User: Which surface of the target does this binder cover? The target is a rhodanese domain-containing protein from Alphaproteobacteria, and the design is a 75-residue minibinder.

Target: MRKALVLLVPLLIATTPALAQTEAPVRLQQNPQIDYATFSALVRDLGPVREARRLGWTAFAKAAARDNAILLDARSADAFAKGHLKGAINLPFTDFTAESLQAVLGNDPDRPIYIYCNNNFSDHRPPVPLKSAPLALNIPTFINLHGYGYRNIWELADVIDSAAPDVVWETSAP

Starting binder: MTILEKLYDDMGMTESQRQRFLAAYQRFEREFAARLEAAGKTEMDDDDARVFSREFSQLFNKFVEEVVLPEERAQ

A model of the two together, with the target as the first chain:
């Protein structure tokens, strides 16, 4: 490269860094189907969005019971069957795809979705065993729903007792 | 539909409740802007945005608990 091309770094570096990559064999494939940088940006940018979308139990329970609302439980199917909030529907987090989410939630990005997880319960035992706080399921669930294009997502803020009188706990079988 | 209109719809707020919350929200905005000005800021940074969102959530939850739900039960 000539000295003038170094001064034009943005243009020629964008077009010629491939020469450096060609001379050194790539040990690992770049996988464009996995985008770590965009996920990192979602985590950062959604912090304030999530905070504005937290509801205390009384408001959460009332809003989640309205006709157009979805109360989503992203826990495992086994945990859901053993106990969940009344009116919840189950789609395990590990099953999230654009297709599975659309089948459960529909295609209206503004349809209200209410989420909860293990760490919303003081029980700290199956079917709601406590997870590490930075790994609570509500975190990746909120980020994933937003990443798939859903915009009207509400998170339970409180820690509640599944046995409390104002909590309707249900079991189900497939 | 604006952000506030979505919140009103999601909580089933009456027109009267929407007007009262809008007034409380506008006061909150003015007070928050005054705090930024007192701190010598002309715009919010990321930490300010987090604080704003947390205080908004507290304001909204308080209004739902103290106004929306009780008035609905009185119907």
């Amino acid at each position: 490269m000539r000295k003038a091309l170094v001064l034009l770094v943005p243009l020629l570096i964008a077009t010629t860094p491939a020469l450096a990559q060609t001379e050194a064999p790539v040990r690992l494939q770049q996988n464009p189907q996995i985008d770590y940088a965009t996920f990192s940006a979602l985590v950062r940018d959604l912090g304030p969005v999530r905070e504005a979308r937290r509801l205390g139990w009384t408001a959460f329970a009332k809003a989640a019971a309205r006709d157009n609302a979805i109360l989503l439980d992203a826990r495992s199917a086994d945990a859901f069957a053993k106990g969940h909030l009344k009116g919840a529907i189950n789609l395990p987090f590990t099953d999230f795809t654009a297709e599975s989410l659309q089948a459960v939630l529909g295609n209206d990005p503004d349809r209200p979705i209410y989420i909860y997880c293990n760490n919303n319960f003081s029980d700290h035992r199956p079917p709601v065993p406590l997870k590490s706080a930075p790994l609570a399921l509500n975190i990746p669930t909120f980020i994933n729903l937003h990443g798939y294009g859903y915009r009207n997502i509400w998170e339970l803020a409180d820690v509640i007792d599944s046995a409390a009188p104002d909590v309707v706990w249900e079991t189900s079988a497939p | 539909m604006t952000i506030l209109e979505k919140l009103y719809d999601d909580m089933g707020m009456t027109e009267s409740q929407r007007q009262r919350f809008l007034a409380a929200y506008q006061r909150f905005e003015r007070e928050f802007a005054a705090r930024l000005e007192a701190a010598g800021k002309t715009e919010m940074d990321d930490d300010d945005a987090r604080v704003f969102s947390r205080e908004f959530s507290q304001l909204f939850n308080k209004f739902v608990e103290e106004v929306v739900l009780p008035e609905e039960r009185a119907q």

Expert: The binder's third helix lies along the target's helices and connecting loop from Pro48 to Lys62, while its first helix covers the area around target Trp154. All structures and binding outcomes here are computed predictions, not measurements.

User: The first step is M11Y. Binder Met11 touches target Ala63 and makes a backbone hydrogen bond to Arg66. Is the variant predicted to bind less well than the start?

Expert: Yes, it is predicted to bind less well, so the start remains the running best. No reliable pose emerges to explain why.

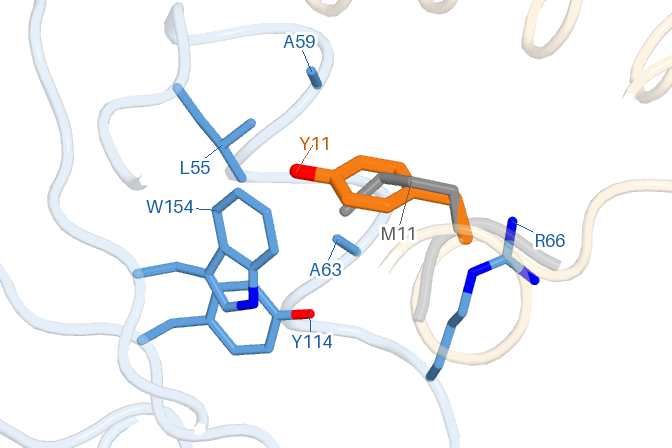
M11Y overlaid on the earlier pose, with the old side chain gray, the new one orange, and target residues including Ala63 and Arg66 blue. In every panel, a dashed line is a polar contact in that particular model; the text goes by what most predictions agree on, which may be fewer bonds.

User: Evaluate D10I against the running best. Binder Asp10 hydrogen-bonds to target Asn152 and Trp154.

Expert: It is predicted to outperform it by far, and becomes the running best. Ile10 nestles against target Leu55, Ala63, Pro112 and Trp154. This largely nonpolar patch probably suits a hydrocarbon side chain better than a carboxylate, which is costly to remove from water.

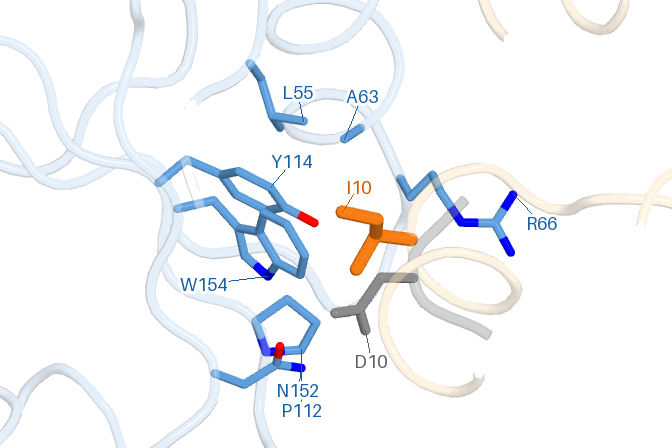
D10I among target Leu55, Ala63, Pro112 and Trp154.

User: Would I3W+F60W help or hurt? Binder Ile3 rests on target Arg53 and Trp154, and binder Phe60 on target Leu55.

Expert: It hurts predicted binding badly, and no dependable pose is found. Two bulky indoles may crowd the interface, but their effects can't be separated here.

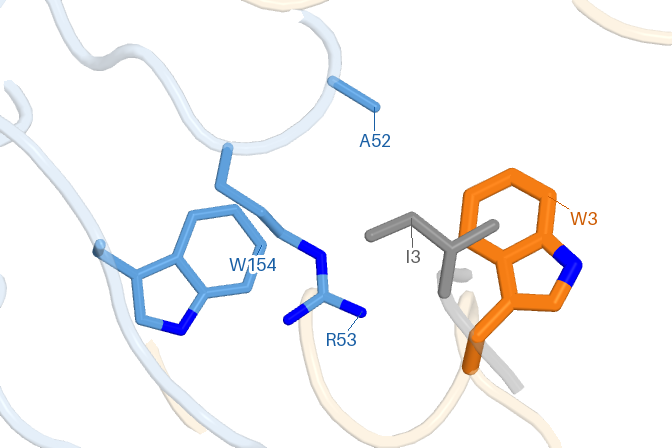
I3W overlaid on the earlier pose, by target Ala52, Arg53 and Trp154.

User: Next is N61H. Binder Asn61 touches target Leu55 and hydrogen-bonds to the backbone of Arg54 and Gly56 on either side. Would dropping this substitution mean missing a better predicted binder?

Expert: No, drop it; predicted binding declines sharply. His61 keeps only the Gly56 bond, and binder Phe60 also loses target Leu55. The compact amide probably fits this loop's backbone in a way the ring cannot.

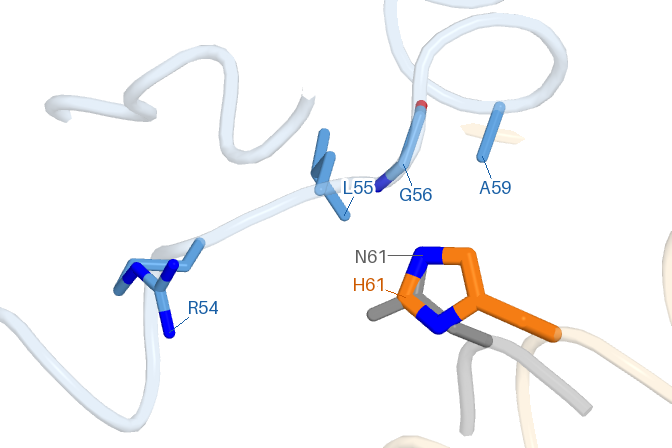
N61H beside target Arg54, Leu55 and Gly56.

User: Is K6R+E72K expected to bind less well than the running best? Binder Lys6 sits near target Arg53, touches Asn152 and Trp154, and hydrogen-bonds to Arg151's backbone. Binder Glu72 forms a salt bridge with target Lys62.

Expert: Yes, far less well in the prediction, with no trustworthy pose. Reversing the charge opposite target Lys62 is a plausible cause, though K6R may contribute.

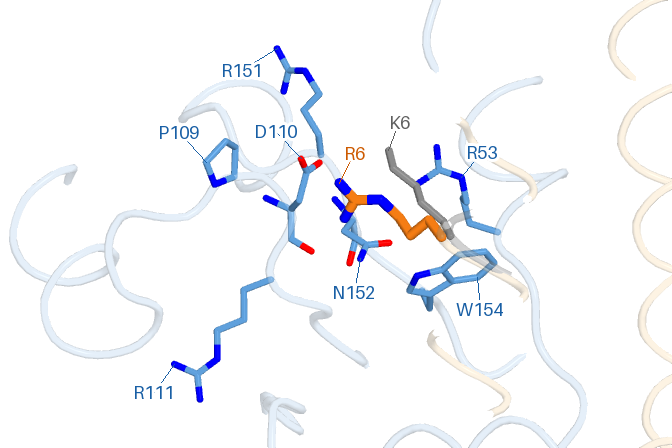
K6R overlaid on the earlier pose, near target Arg53, Asp110 and Arg151.

User: Evaluate M1Y+I3L. Binder Met1 has no lasting contact, while Ile3 leans on target Arg53 and Trp154.

Expert: It probably matches the running best in modelled binding, and isn't carried forward. Tyr1 finds no steady partner, Leu3 keeps the same contacts, and binder Lys6 gains a salt bridge to target Asp110. Similarly sized aliphatic residues seem interchangeable at position 3.

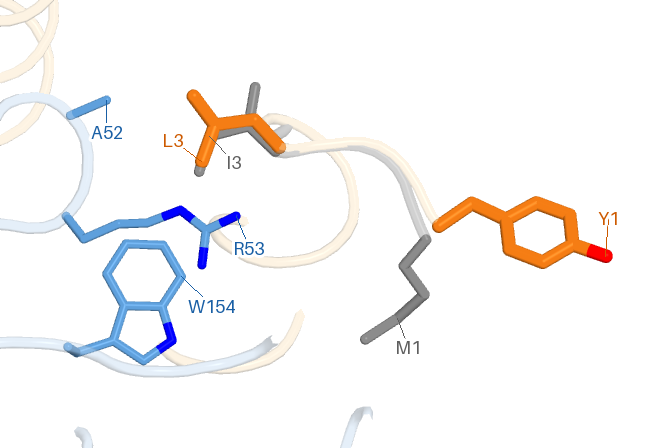
M1Y+I3L with the old binder overlaid on the new pose, showing target Ala52, Arg53 and Trp154.

User: Would K6Q+S53D help or hurt? Binder Lys6 still neighbors the like-charged target Arg53. Binder Ser53 hydrogen-bonds to target Pro48's backbone and sits against Pro48, Glu51 and Ala52.

Expert: It is predicted to hurt. Gln6 hydrogen-bonds to target Arg53, but Asp53 loses the backbone bond, and binder Ile10 and Ala49 lose target Pro112 and Pro48, respectively. A carboxylate beside target Glu51 may be the problem, though neither substitution is isolated.

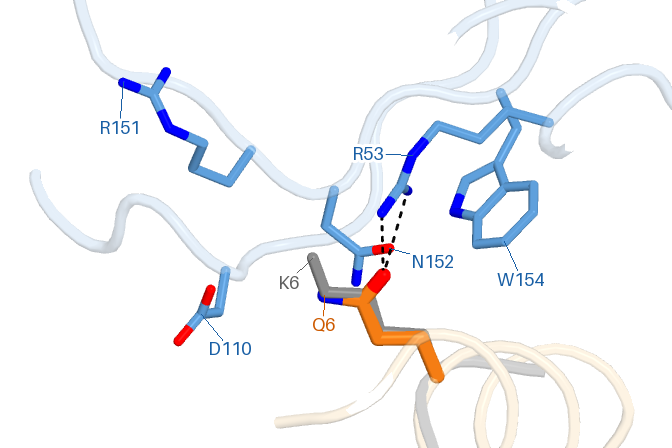
K6Q near target Arg53, Asn152 and Trp154.

User: F60V+E72Y replaces the binder's ring on target Leu55 and its salt bridge to target Lys62. Would skipping it mean missing a better predicted binder?

Expert: No, computed binding falls steeply, leaving no credible pose. Both variants lacking binder Glu72 fare badly, which suggests its salt bridge matters, although each carries a second substitution.

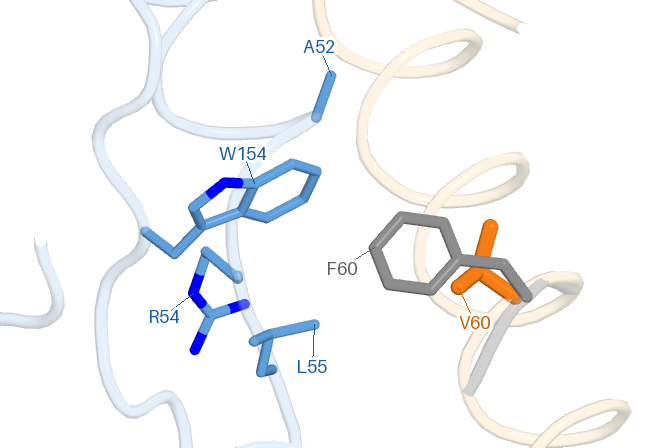
F60V overlaid on the earlier pose, near target Ala52, Leu55 and Trp154.

User: Is D46Y+R50V predicted to bind less well than the running best? Binder Asp46 has no stable contact, and binder Arg50 lies on target Pro48.

Expert: No, it is predicted to bind better, and the pair joins D10I in the running best. Tyr46 lies against target Arg44 and Pro48 and hydrogen-bonds to Arg44's backbone. Val50 keeps the proline contact, and binder Arg54 gains a salt bridge to target Glu51. The pair probably helps by extending the interface around that proline.

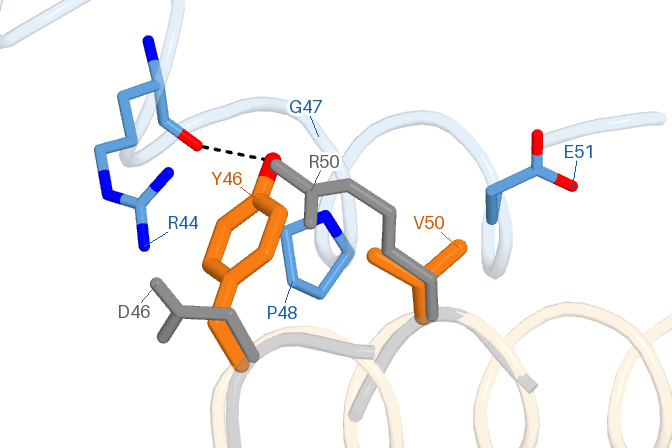
D46Y+R50V beside target Arg44, Pro48 and Glu51.

User: Evaluate F56M+S57E. Binder Phe56 touches target Ala52, and binder Ser57 hydrogen-bonds to the backbone of target Glu51 and Ala52.

Expert: It is expected to underperform the running best by a wide margin. Both new residues touch Ala52, but the serine's bonds vanish, and the binder's first helix loses contacts with target Pro112, Arg151 and Trp154. Glutamate may be too long for this close approach, though losing the aromatic ring could also matter.

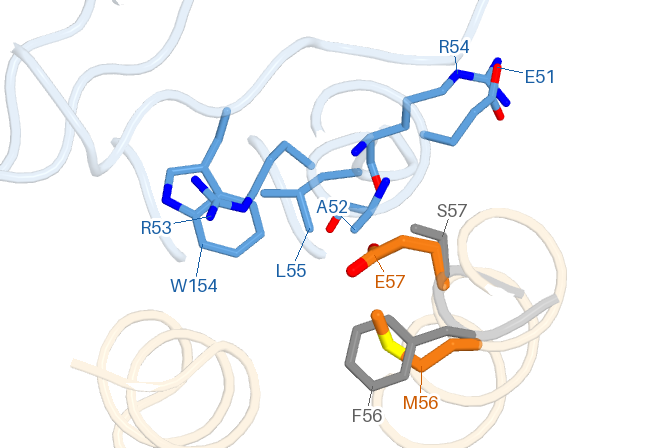
F56M+S57E near target Glu51, Ala52 and Arg53.

User: Would M11F+L69V help or hurt? Binder Met11 now touches target Ala59 and Lys62, and binder Leu69 meets that lysine too.

Expert: Neither, really, by prediction, so the running best stands. Phe11 additionally reaches target Leu55 and Ala63, but binder Ile10 loses Leu55, and Val69 only grazes target Thr58 and Lys62. Gains and losses may cancel.

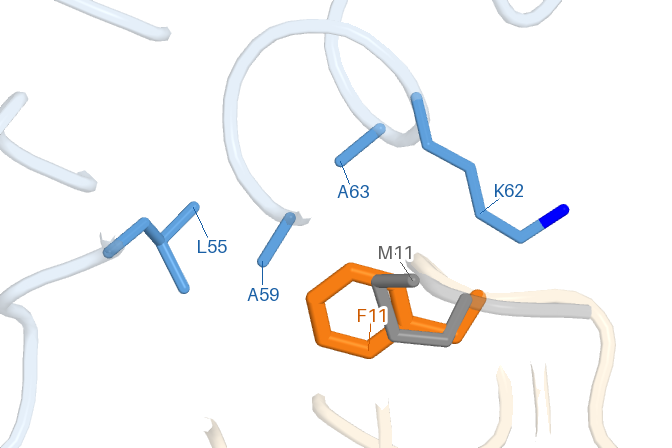
M11F among target Leu55, Ala59, Lys62 and Ala63.

User: Now I3W comes alone, replacing the binder's isoleucine on target Arg53 and Trp154. If I drop it, do I miss a better predicted binder?

Expert: No, predicted binding declines. Trp3 touches target Ala52 and Arg53 but not Trp154, and binder Phe56 loses its hold on Ala52. The indole seems too large for a spot that accepts isoleucine or leucine.

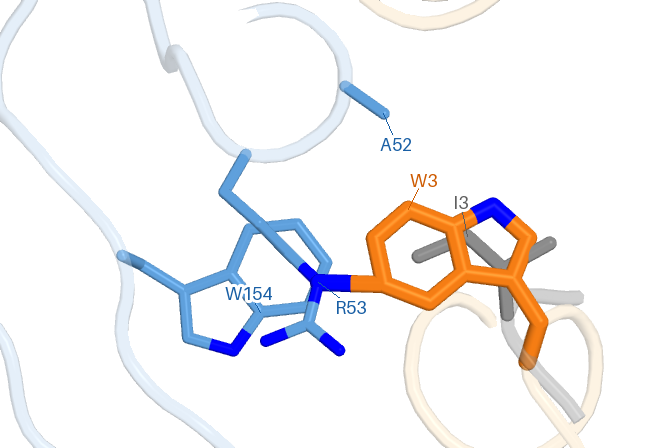
I3W beside target Ala52, Arg53 and Trp154.

User: M11D replaces the binder's methionine on target Ala59 and Lys62. Is it expected to bind less well than the running best?

Expert: Yes, predicted binding is far weaker. Asp11 touches target Arg66 instead, while binder Met1 and Ile3 lose their target contacts. With phenylalanine tolerated in a pair and tyrosine disfavored, this position probably needs a side chain without a polar tip.

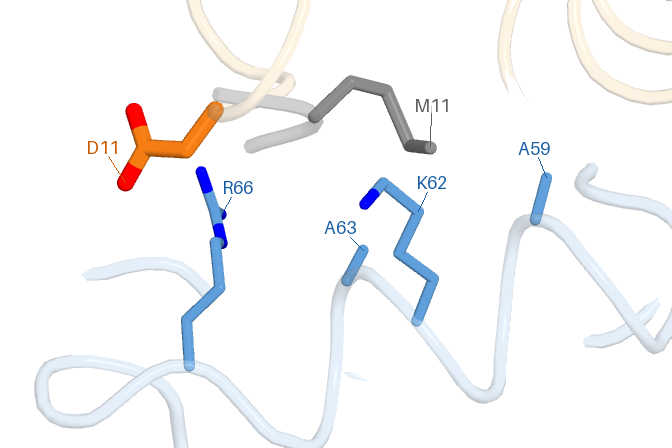
M11D near target Ala59, Lys62, Ala63 and Arg66.

User: Evaluate S53G. Binder Ser53 still bonds to target Pro48's backbone and touches Glu51 and Ala52.

Expert: It probably matches the running best in computed binding, and isn't kept. Gly53 merely brushes those residues, while binder Val50 picks up target Glu51. The serine's hydrogen bond looks dispensable, so any penalty from aspartate there more likely reflects charge or size.

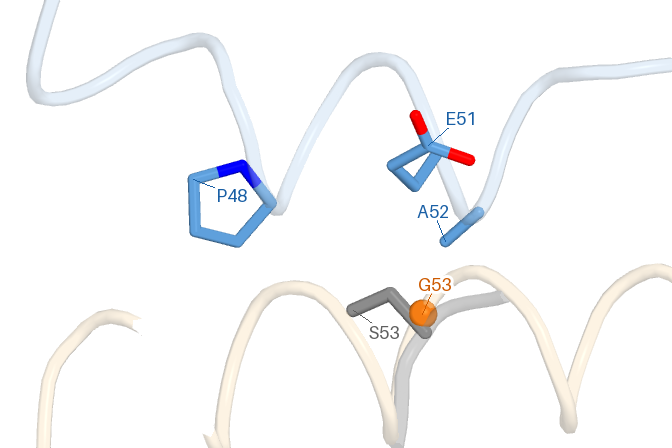
S53G facing target Pro48, Glu51 and Ala52.

User: Would V50Y+R54S help or hurt? Binder Val50 rests on target Pro48, and binder Arg54 pairs with target Glu51.

Expert: Neither is predicted, so the running best is unchanged. Tyr50 spreads over target Gly47, Pro48 and Glu51, while Ser54 touches Glu51 without a salt bridge. Broader packing may offset the lost charge pair.

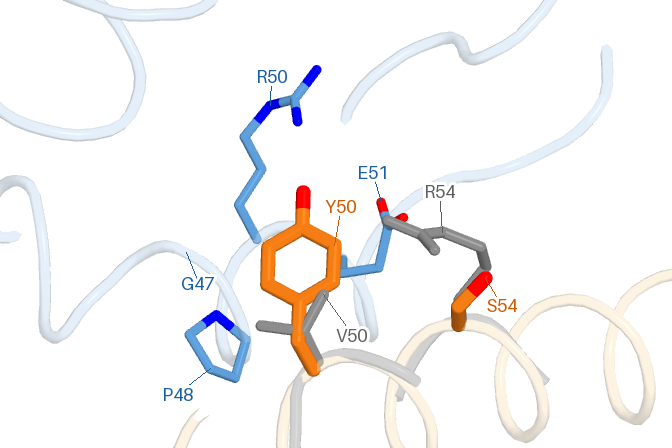
V50Y+R54S beside target Gly47, Pro48 and Glu51.

User: Consider K6Q+F60V. Binder Lys6 lies near target Arg53, touches Asn152 and bonds to Arg151's backbone; binder Phe60 meets target Leu55. Would leaving it out mean missing a better predicted binder?

Expert: Yes, keep it; it is predicted to bind better and becomes the running best. Gln6 hydrogen-bonds to target Arg53 and Asp110, while Val60 hardly reaches Leu55. Relieving repulsion with Arg53 plausibly helps, though neither substitution is tested alone. Both also appear in losing pairs, which casts suspicion on their partners there, S53D and E72Y, although the background differs too.

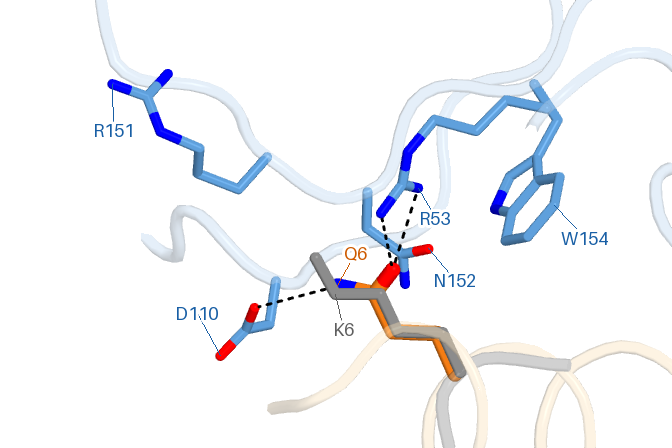
K6Q among target Arg53, Asp110 and Asn152.

User: Which design is best overall, and what does this target want?

Expert: The best carries K6Q+D10I+D46Y+R50V+F60V and is predicted to bind far better than the start.

Final binder: MTILEQLYDIMGMTESQRQRFLAAYQRFEREFAARLEAAGKTEMDYDDAVVFSREFSQLVNKFVEEVVLPEERAQ

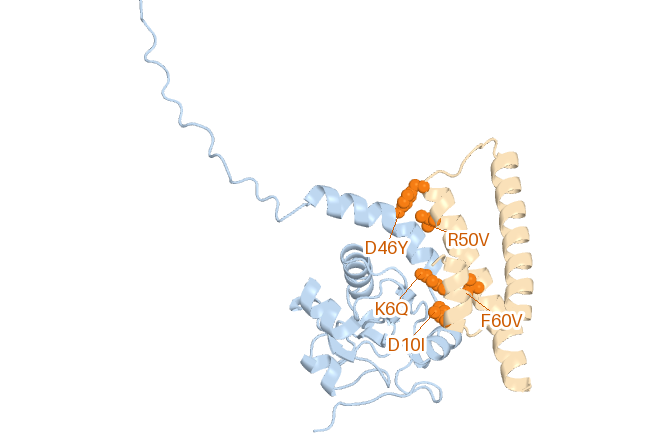
The final complex, with the target pale blue, the binder pale orange and side chains that differ from the start as orange spheres.

On the binder's first helix, the predictions most clearly favor isoleucine at position 10, against the nonpolar patch around target Trp154. They also favor a medium aliphatic residue at 3, a nonpolar one at 11 and, on paired evidence, a neutral amide at 6 beside target Arg53 and Asp110.

On the third helix, they favor Asn61 for bonding to the target's loop backbone. Paired substitutions also support Tyr46 with Val50 around target Pro48, Phe56 with a small hydrogen-bonding Ser57 by target Ala52, and an acidic Glu72 opposite target Lys62. Binder position 53 accepts serine or glycine, and 60 need not be aromatic.

The predictions argue against tryptophan at binder position 3, aspartate or tyrosine at 11, and histidine at 61. Less certainly, they disfavor acids at 53 or 57 and losing the negative charge at 72.